Interviewer: The target is a DUF1450 domain-containing protein from Bacillaceae: METRKGAIKPSFSFCLTNLDMYSGVVEQKLRYKGFKTIEFHCLGLCADCMNGSVAIKDENEIVNPEEWLCSE

The starting antibody Fv, numbered sequentially along each chain, is: VH: EVQLVESGGGLVQPGGSLRLSCAASGFTLSSYAMHWVRQAPGKGLEWVAATTRGGSITTYADSVKGRFTISADTSKNTAYLQMNSLRAEDTAVYYCARLQSSGFGAFDYWGQGTLVTVSS VL: DIQMTQSPSSLSASVGDRVTITCRASQSVAILLAWYQQKPGKAPKLLIYSSDKLESGVPSRFSGSRSGTDFTLTISSLQPEDFATYYCQQLFNGITFGQGTKVEIK

In silico complex, binder last:
């Protein structure tokens, strides 16, 4: 059993369109590593969802999740 | 200068039809998601319909689904709202609005609005 | 559907007052919340997007903040031209507006 030493893993929220077009693989990698992912329905209305891999980290910060994961 | 100009509003009987236009200038319409938002007299804002950039996906409020159709003509840089089977509760000022192209934005430009009155 | 509940429905304040308007989402909308100002007979004007980002050309007396599903628009020093109705809007799942808050200046 792995120890959770008070660390709170960040969550990542993904627009469904962005998952379909760009972020599907990185979401799977995040889930495999035990990060929570949340999917939402912007219906392609958010500009960032159409411009490449993007997520909202901790419901607060817009990040590129591929770049974030590589820097960990 | 970015500008949106709505037209096509007027008085129509229940069950009638109207087509609203939203002429865009200062930007390429197909590079943005475009929306219609309405406001009944003395009431708040109600989202009506949207089309994604390029026009491939359209979405509608439940109150208008099946009766209203959003579309665009990129050669005229103009968006449209076809309104059929109009009801008294559709009486409102109709605004078109542009969704910002960056930063999980919001509606940065709105037209002046066009009044639709549905009355016998 | 995500419900957006604004409070108060209306308020009266004097020039120079600090004014706060709140908007509560019925479920998480992350940071995807905007604030608009609407003056009588005019289209809405964007003030704040992404919860706390000031739109270009909007005076710095306007600010936005978030605590969970509670969002606040603050006017640090109310001016005569701030008489208007203010709306919040979520863009997380579909699009819904709050019912509006009318700000009246004495």
């Amino acid at each position: 059993m792995e120890t959770r030493k008070g660390a709170i893993k960040p969550s990542f929220s993904f627009c469904l369109t962005n998952l379909d077009m760009y972020s599907g693989v990185v979401e799977q990698k995040l889930r495999y590593k035990g990060f929570k992912t949340i999917e939402f329905h912007c219906l392609g209305l958010c500009a960032d969802c159409m411009n490449g891999s993007v997520a909202i980290k901790d419901e607060n910060e817009i990040v590129n999740p591929e770049e974030w994961l590589c820097s960990e | 200068e970015v500008q949106l100009v709505e037209s096509g509003g007027g008085l129509v009987q229940p069950g009638g039809s109207l087509r609203l236009s939203c002429a865009a200038s200062g930007f390429t319409l197909s590079s943005y998601a475009m929306h219609w938002v309405r406001q009944a007299p003395g009431k708040g804002l109600e989202w009506v319909a949207a089309t994604t950039r390029g026009g491939s996906i359209t979405t509608y409020a439940d109150s208008v689904k099946g009766r209203f159709t959003i579309s665009a003509d990129t050669s005229k840089n103009t968006a449209y709202l076809q309104m059929n089977s109009l009801r008294a509760e559709d009486t409102a000022v109709y605004y078109c609005a542009r969704l910002q192209s960056s930063g999980f934005g919001a509606f940065d430009y709105w037209g002046q609005g066009t009044l639709v009155t549905v009355s016998s | 559907d995500i419900q957006m509940t604004q409070s108060p429905s209306s308020l009266s304040a004097s020039v120079g007052d600090r004014v706060t308007i709140t908007c509560r989402a019925s479920q998480s909308v992350a940071i995807l919340l905007a604030w608009y100002q609407q003056k009588p007979g005019k289209a809405p004007k964007l003030l704040i997007y992404s919860s706390d980002k000031l739109e270009s050309g909007v005076p710095s007396r306007f600010s936005g903040s978030r605590s969970g599903t509670d969002f606040t628009l603050t006017i640090s020093s109310l001016q005569p031209e701030d008489f208007a109705t203010y709306y919040c809007q979520q863009l997380f799942n579909g699009i819904t507006f709050g019912q509006g808050t009318k700000v009246e200046i004495k």

Designer: All structures and binding outcomes here are computed, and none has been tested experimentally.

Interviewer: The first trial changes heavy threonine 59 to tyrosine and heavy phenylalanine 104 to glutamine. What do the old residues touch?

Designer: Heavy Thr59, in CDR-H2, meets the target's Leu43. Heavy Phe104, in CDR-H3, lies against target Phe40, Cys46, Asp48, Cys49, Val54, Ile56 and Ile62. The variant is predicted to bind more weakly. It has no reliable placement, but polar glutamine probably suits that mostly hydrophobic patch poorly.

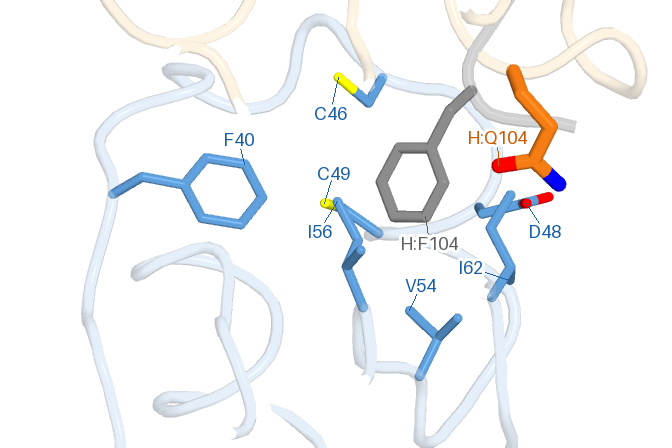
Heavy phenylalanine 104 to glutamine, overlaid on the earlier pose near target Phe40, Val54 and Ile56, with the old side chain gray, the new orange and the target blue. Only one of the repeated predictions is pictured each time, with dashes for its possible hydrogen bonds; the text counts only contacts that most of the models share.

Interviewer: What about heavy phenylalanine 104 to isoleucine, with light alanine 30 to isoleucine?

Designer: Light Ala30, in CDR-L1, touches target Ile56 and Glu59. The prediction is weaker binding, and the pose is uncertain. Isoleucine may fill less of the patch than the heavy-chain ring does, or crowd the alanine's site.

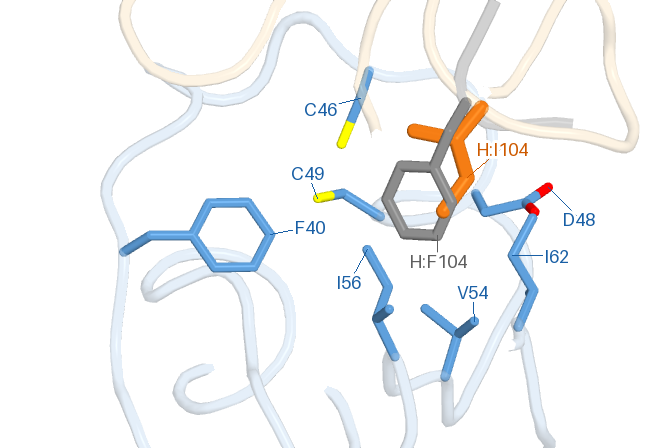
Heavy phenylalanine 104 to isoleucine, with target Phe40, Val54, Ile56 and Ile62.

Interviewer: And heavy arginine 53 to asparagine, with light asparagine 93 to lysine?

Designer: Heavy Arg53 grazes target Ala47, Met50 and Asn51, while light Asn93, in CDR-L3, rests against target His41. This pair is also predicted to bind more weakly. With no dependable pose, the cause is unclear.

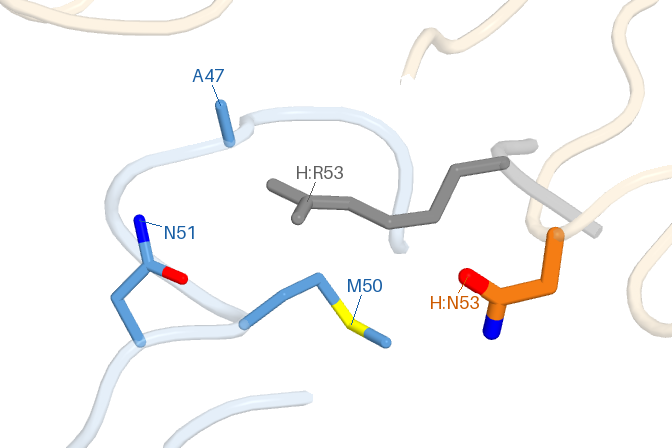
Heavy arginine 53 to asparagine, near target Ala47, Met50 and Asn51.

Interviewer: Next come heavy leucine 99 to histidine and heavy serine 101 to asparagine.

Designer: In CDR-H3, Leu99 contacts target Leu45 and Cys46, and Ser101 skims target Ala47 and Asn51. Predicted binding is tighter, so this becomes the working design. Heavy His99 only brushes the target's Leu45, heavy Asn101 has no stable contact, and heavy Gly103 loses its backbone hydrogen bond to target Asp48. Light Ile95 gains target Leu43, but the contacts don't really explain the improvement.

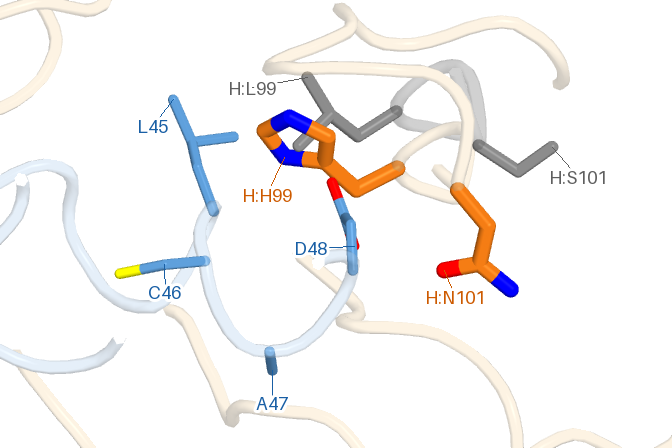
Heavy leucine 99 to histidine and serine 101 to asparagine, beside target Leu45, Cys46, Ala47 and Asp48.

Interviewer: From there, what happens with heavy phenylalanine 104 to glycine and light alanine 30 to leucine?

Designer: The ring now covers target Phe40, Val54, Ile56 and Ile62, and the alanine still meets target Ile56 and Glu59. The variant is predicted to bind much more weakly. No trustworthy pose emerges, though glycine would presumably leave the hydrophobic patch uncovered.

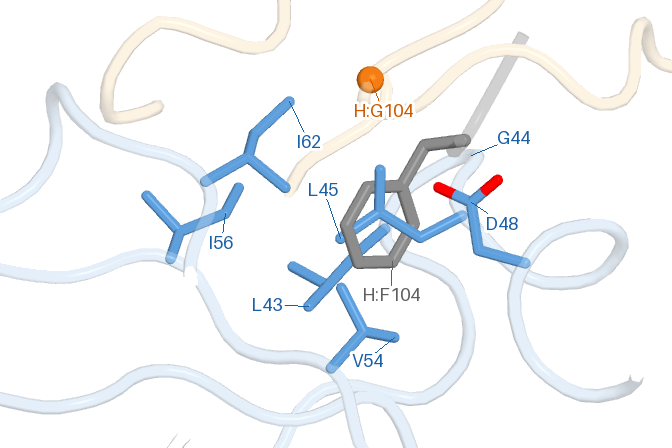
Heavy phenylalanine 104 to glycine, with target Val54, Ile56 and Ile62.

Interviewer: How about heavy arginine 53 to tyrosine and heavy glutamine 100 to leucine?

Designer: The arginine now leans on target Ala47 and Met50, and the glutamine has no lasting contact. Predicted binding is essentially unchanged, and the working design stays. Tyrosine keeps the Met50 contact and leucine finds no partner, suggesting that the arginine's charge isn't essential.

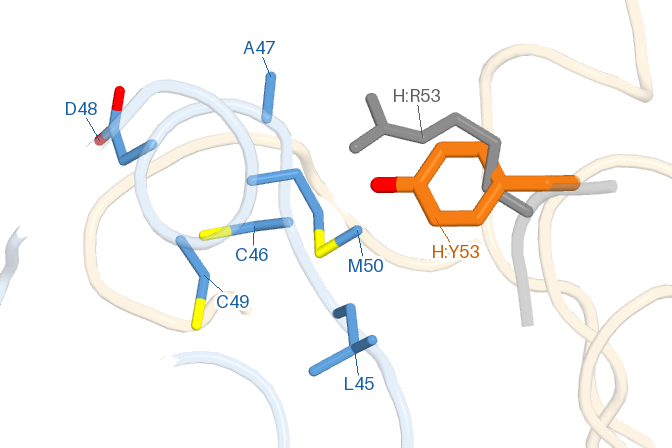
Heavy arginine 53 to tyrosine, near target Ala47 and Met50.

Interviewer: Then heavy histidine 99 to leucine, with light asparagine 93 to leucine?

Designer: The histidine is just within reach of target Leu45, and the asparagine now hydrogen-bonds to the target's His41 backbone. Much weaker binding is predicted, without a credible pose. Leucine's side chain can't make that bond, which may add to the cost of undoing an earlier edit.

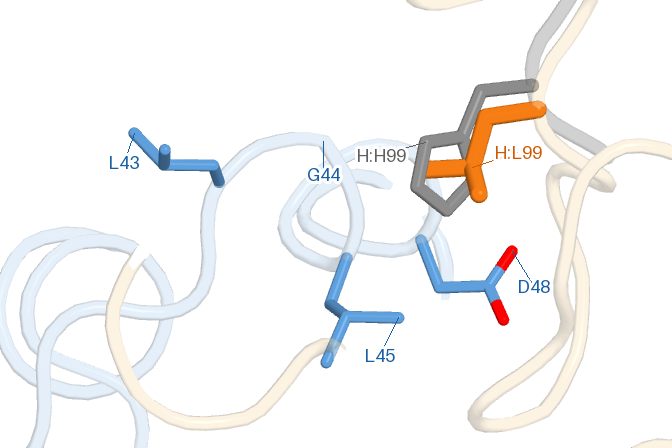
Heavy histidine 99 to leucine, near target Leu43, Gly44 and Leu45.

Interviewer: And light isoleucine 31 to serine, with light asparagine 93 to histidine?

Designer: Light Ile31, in CDR-L1, sits against target Asn60 and Ile62, and light Asn93 has its bond to target His41. This too is predicted to bind much more weakly. The placement is unresolved, but serine offers less nonpolar surface, and histidine may not match asparagine's bonding geometry.

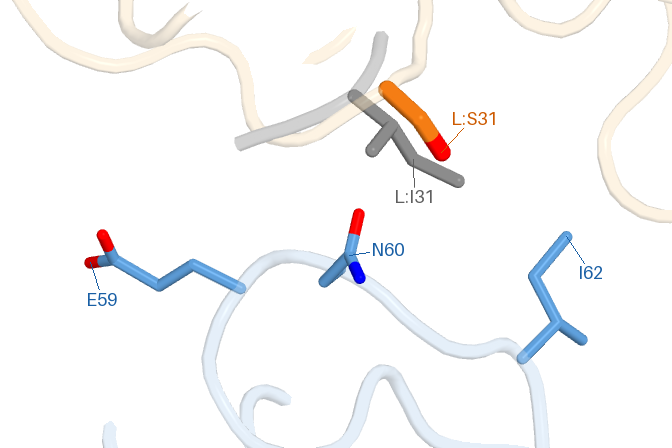
Light isoleucine 31 to serine, beside target Glu59, Asn60 and Ile62.

Interviewer: What about heavy threonine 52 to phenylalanine and light isoleucine 31 to methionine?

Designer: Heavy Thr52, in CDR-H2, touches target Gly44, and light Ile31 meets target Asn60 and Ile62. The pair is predicted to bind much more tightly and joins the working design. The new ring spans target Leu45, Cys46, Ala47 and Met50. Methionine keeps the old contacts and adds target Ile56 and a backbone-to-backbone hydrogen bond with target Glu59. Heavy Gly103 also regains its bond to target Asp48. Broader hydrophobic coverage probably helps, though neither edit can be credited alone.

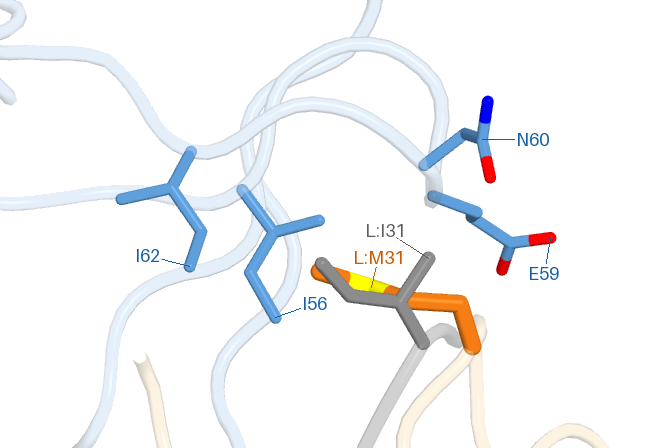
Light isoleucine 31 to methionine, among target Ile56, Glu59, Asn60 and Ile62.

Interviewer: Next are heavy alanine 33 to methionine and heavy histidine 35 to isoleucine.

Designer: Both are in CDR-H1, where the alanine contacts target Leu45 and the histidine grazes it. The result is weaker predicted binding. Methionine adds target Cys46, but isoleucine makes no consistent contact, heavy Ala50 loses target Leu45, and heavy Phe104 trades target Phe40 for Asp48. The added bulk may shift the fit around Leu45.

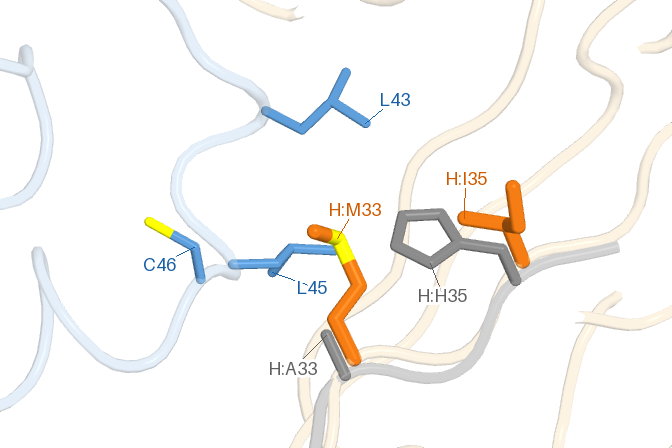
Heavy alanine 33 to methionine and histidine 35 to isoleucine, near target Leu43, Leu45 and Cys46.

Interviewer: And heavy glycine 103 to serine, with light methionine 31 to isoleucine?

Designer: The glycine's backbone bonds to target Asp48, and the methionine engages target Ile56, Glu59, Asn60 and Ile62. These edits are predicted to bind much more weakly. Serine only skims target Asp48 and Ile62, isoleucine gives up Ile56 and the Glu59 bond, and heavy Phe52 loses target Leu45 and Ala47. Both loops may fit best without a serine side chain or isoleucine's branching.

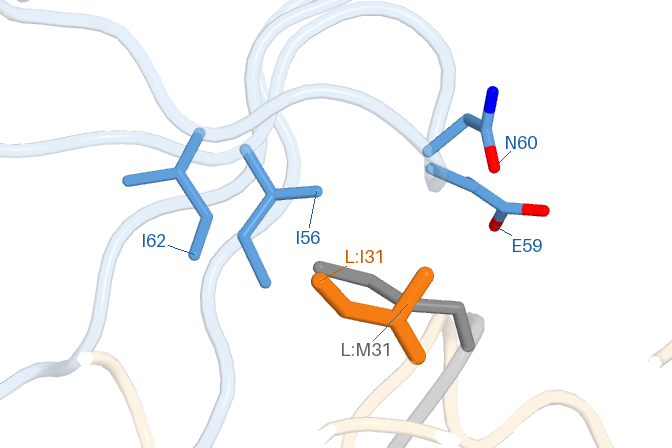
Light methionine 31 to isoleucine, with target Ile56, Glu59, Asn60 and Ile62.

Interviewer: How do heavy glycine 55 to phenylalanine and heavy threonine 59 to asparagine fare?

Designer: In CDR-H2, the glycine has no regular partner, while the threonine touches target Leu43 and Leu45. The variant is predicted to bind more tightly, and both edits carry forward. Phenylalanine reaches target Met50 as heavy Arg53 lets go of it. Asparagine stays against target Leu43 and hydrogen-bonds to its backbone. The nonpolar contact and the new bond could both contribute.

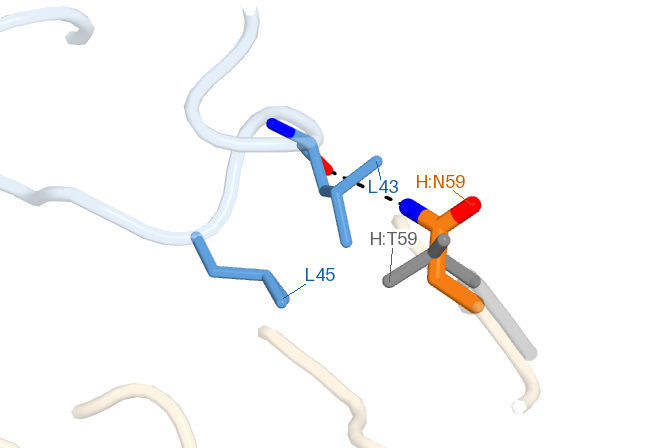
Heavy threonine 59 to asparagine, beside target Leu43 and Leu45.

Interviewer: What about heavy phenylalanine 52 to leucine and light phenylalanine 92 to leucine?

Designer: The heavy ring covers target Leu45 and Ala47, and the light one, in CDR-L3, meets target Phe40. Predicted binding is far weaker. Light Leu92 keeps its partner, but heavy Leu52 touches only target Met50, and heavy Ala33, Phe55 and Ile57 lose contacts. That hints that the heavy ring helps seat its neighbours.

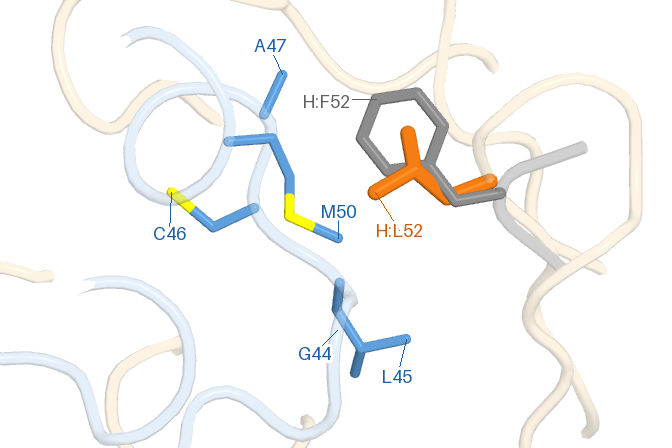
Heavy phenylalanine 52 to leucine, near target Leu45, Ala47 and Met50.

Interviewer: Then light alanine 30 to leucine, with light leucine 32 to alanine?

Designer: In CDR-L1, Ala30 touches target Glu59, and Leu32 lies against target Phe40 and Ile56. The swap is predicted to bind much more weakly. Its pose is unreliable, but it may remove useful hydrophobic contact while adding bulk where there is little room.

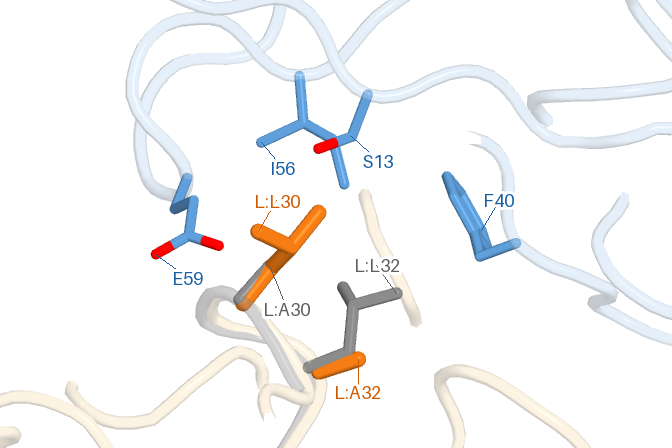
Light alanine 30 to leucine and leucine 32 to alanine, overlaid on the earlier pose with target Phe40, Ile56 and Glu59.

Interviewer: And heavy asparagine 59 to serine, with heavy asparagine 101 to tyrosine?

Designer: The first bonds to the target's Leu43 backbone, and the second brushes target Ala47 and Asp48. Binding is expected to be weaker. Tyrosine gains contact and a backbone bond with Ala47, but serine seems too short to keep the Leu43 bond. Heavy Phe104 also loses target Ile56, and light Leu32 loses target Phe40. Those losses probably outweigh the gain.

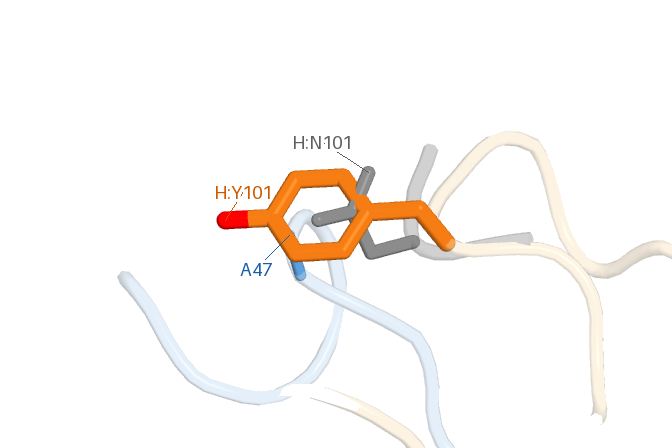
Heavy asparagine 101 to tyrosine, beside target Ala47.

Interviewer: What about heavy phenylalanine 52 to threonine and heavy asparagine 101 to proline?

Designer: The ring rests on target Leu45 and Ala47, and the asparagine skims target Ala47 and Asp48. This is predicted to bind far more weakly. Proline keeps those faint contacts, while threonine reaches only target Gly44, and heavy Phe55 and Ile57 again lose contacts. Losing the ring is the likelier cause, though proline may also constrain its loop.

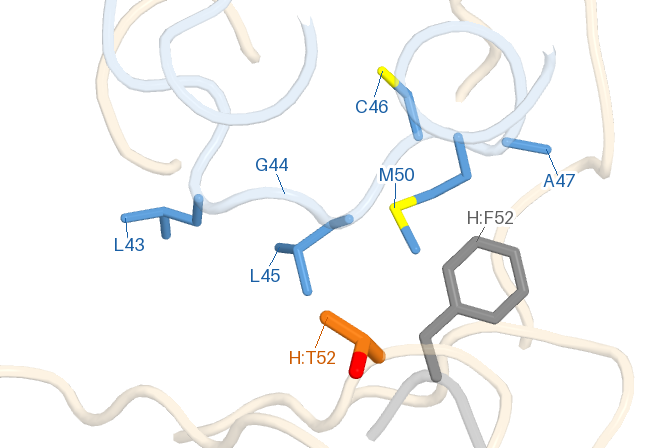
Heavy phenylalanine 52 to threonine, near target Gly44, Leu45 and Ala47.

Interviewer: Which design comes out best overall?

Designer: The working design with heavy Phe52, Phe55, Asn59, His99 and Asn101, and light Met31. It has a confidently modelled interface and is predicted to bind much more tightly than the start. Its sequence is: VH: EVQLVESGGGLVQPGGSLRLSCAASGFTLSSYAMHWVRQAPGKGLEWVAATFRGFSITNYADSVKGRFTISADTSKNTAYLQMNSLRAEDTAVYYCARHQNSGFGAFDYWGQGTLVTVSS VL: DIQMTQSPSSLSASVGDRVTITCRASQSVAMLLAWYQQKPGKAPKLLIYSSDKLESGVPSRFSGSRSGTDFTLTISSLQPEDFATYYCQQLFNGITFGQGTKVEIK

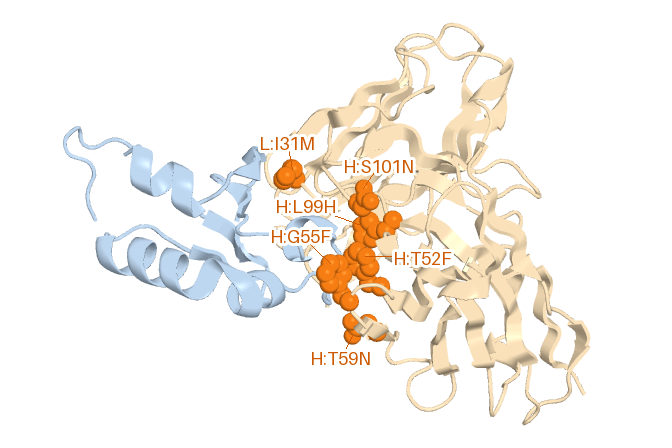
The final complex, with the target pale blue, the binder pale orange and side chains that differ from the start as orange spheres.

Interviewer: So what does this target want from a binder?

Designer: The predictions favor aromatic rings on two largely hydrophobic surfaces: heavy Phe104 against target Val54, Ile56 and Ile62, and heavy Phe52 and Phe55 over target Leu45, Ala47 and Met50. Light Met31, Leu32 and Phe92 extend the nonpolar coverage across target Ile62, Ile56 and Phe40.

They also favor precise polar partners: heavy Asn59 and light Asn93 for the target's Leu43 and His41 backbones, and the heavy Gly103 backbone for target Asp48. Light Ser28 and Arg66 hold target Glu59 throughout the start and final models, though neither is varied. Heavy His99 and Asn101 are favored as a pair, for unclear reasons.

The predictions argue against replacing the rings at heavy 52 and 104, enlarging light Ala30 or heavy Gly103, and giving up the bonding asparagines. Since every trial pairs two edits, each preference for a single position remains an inference.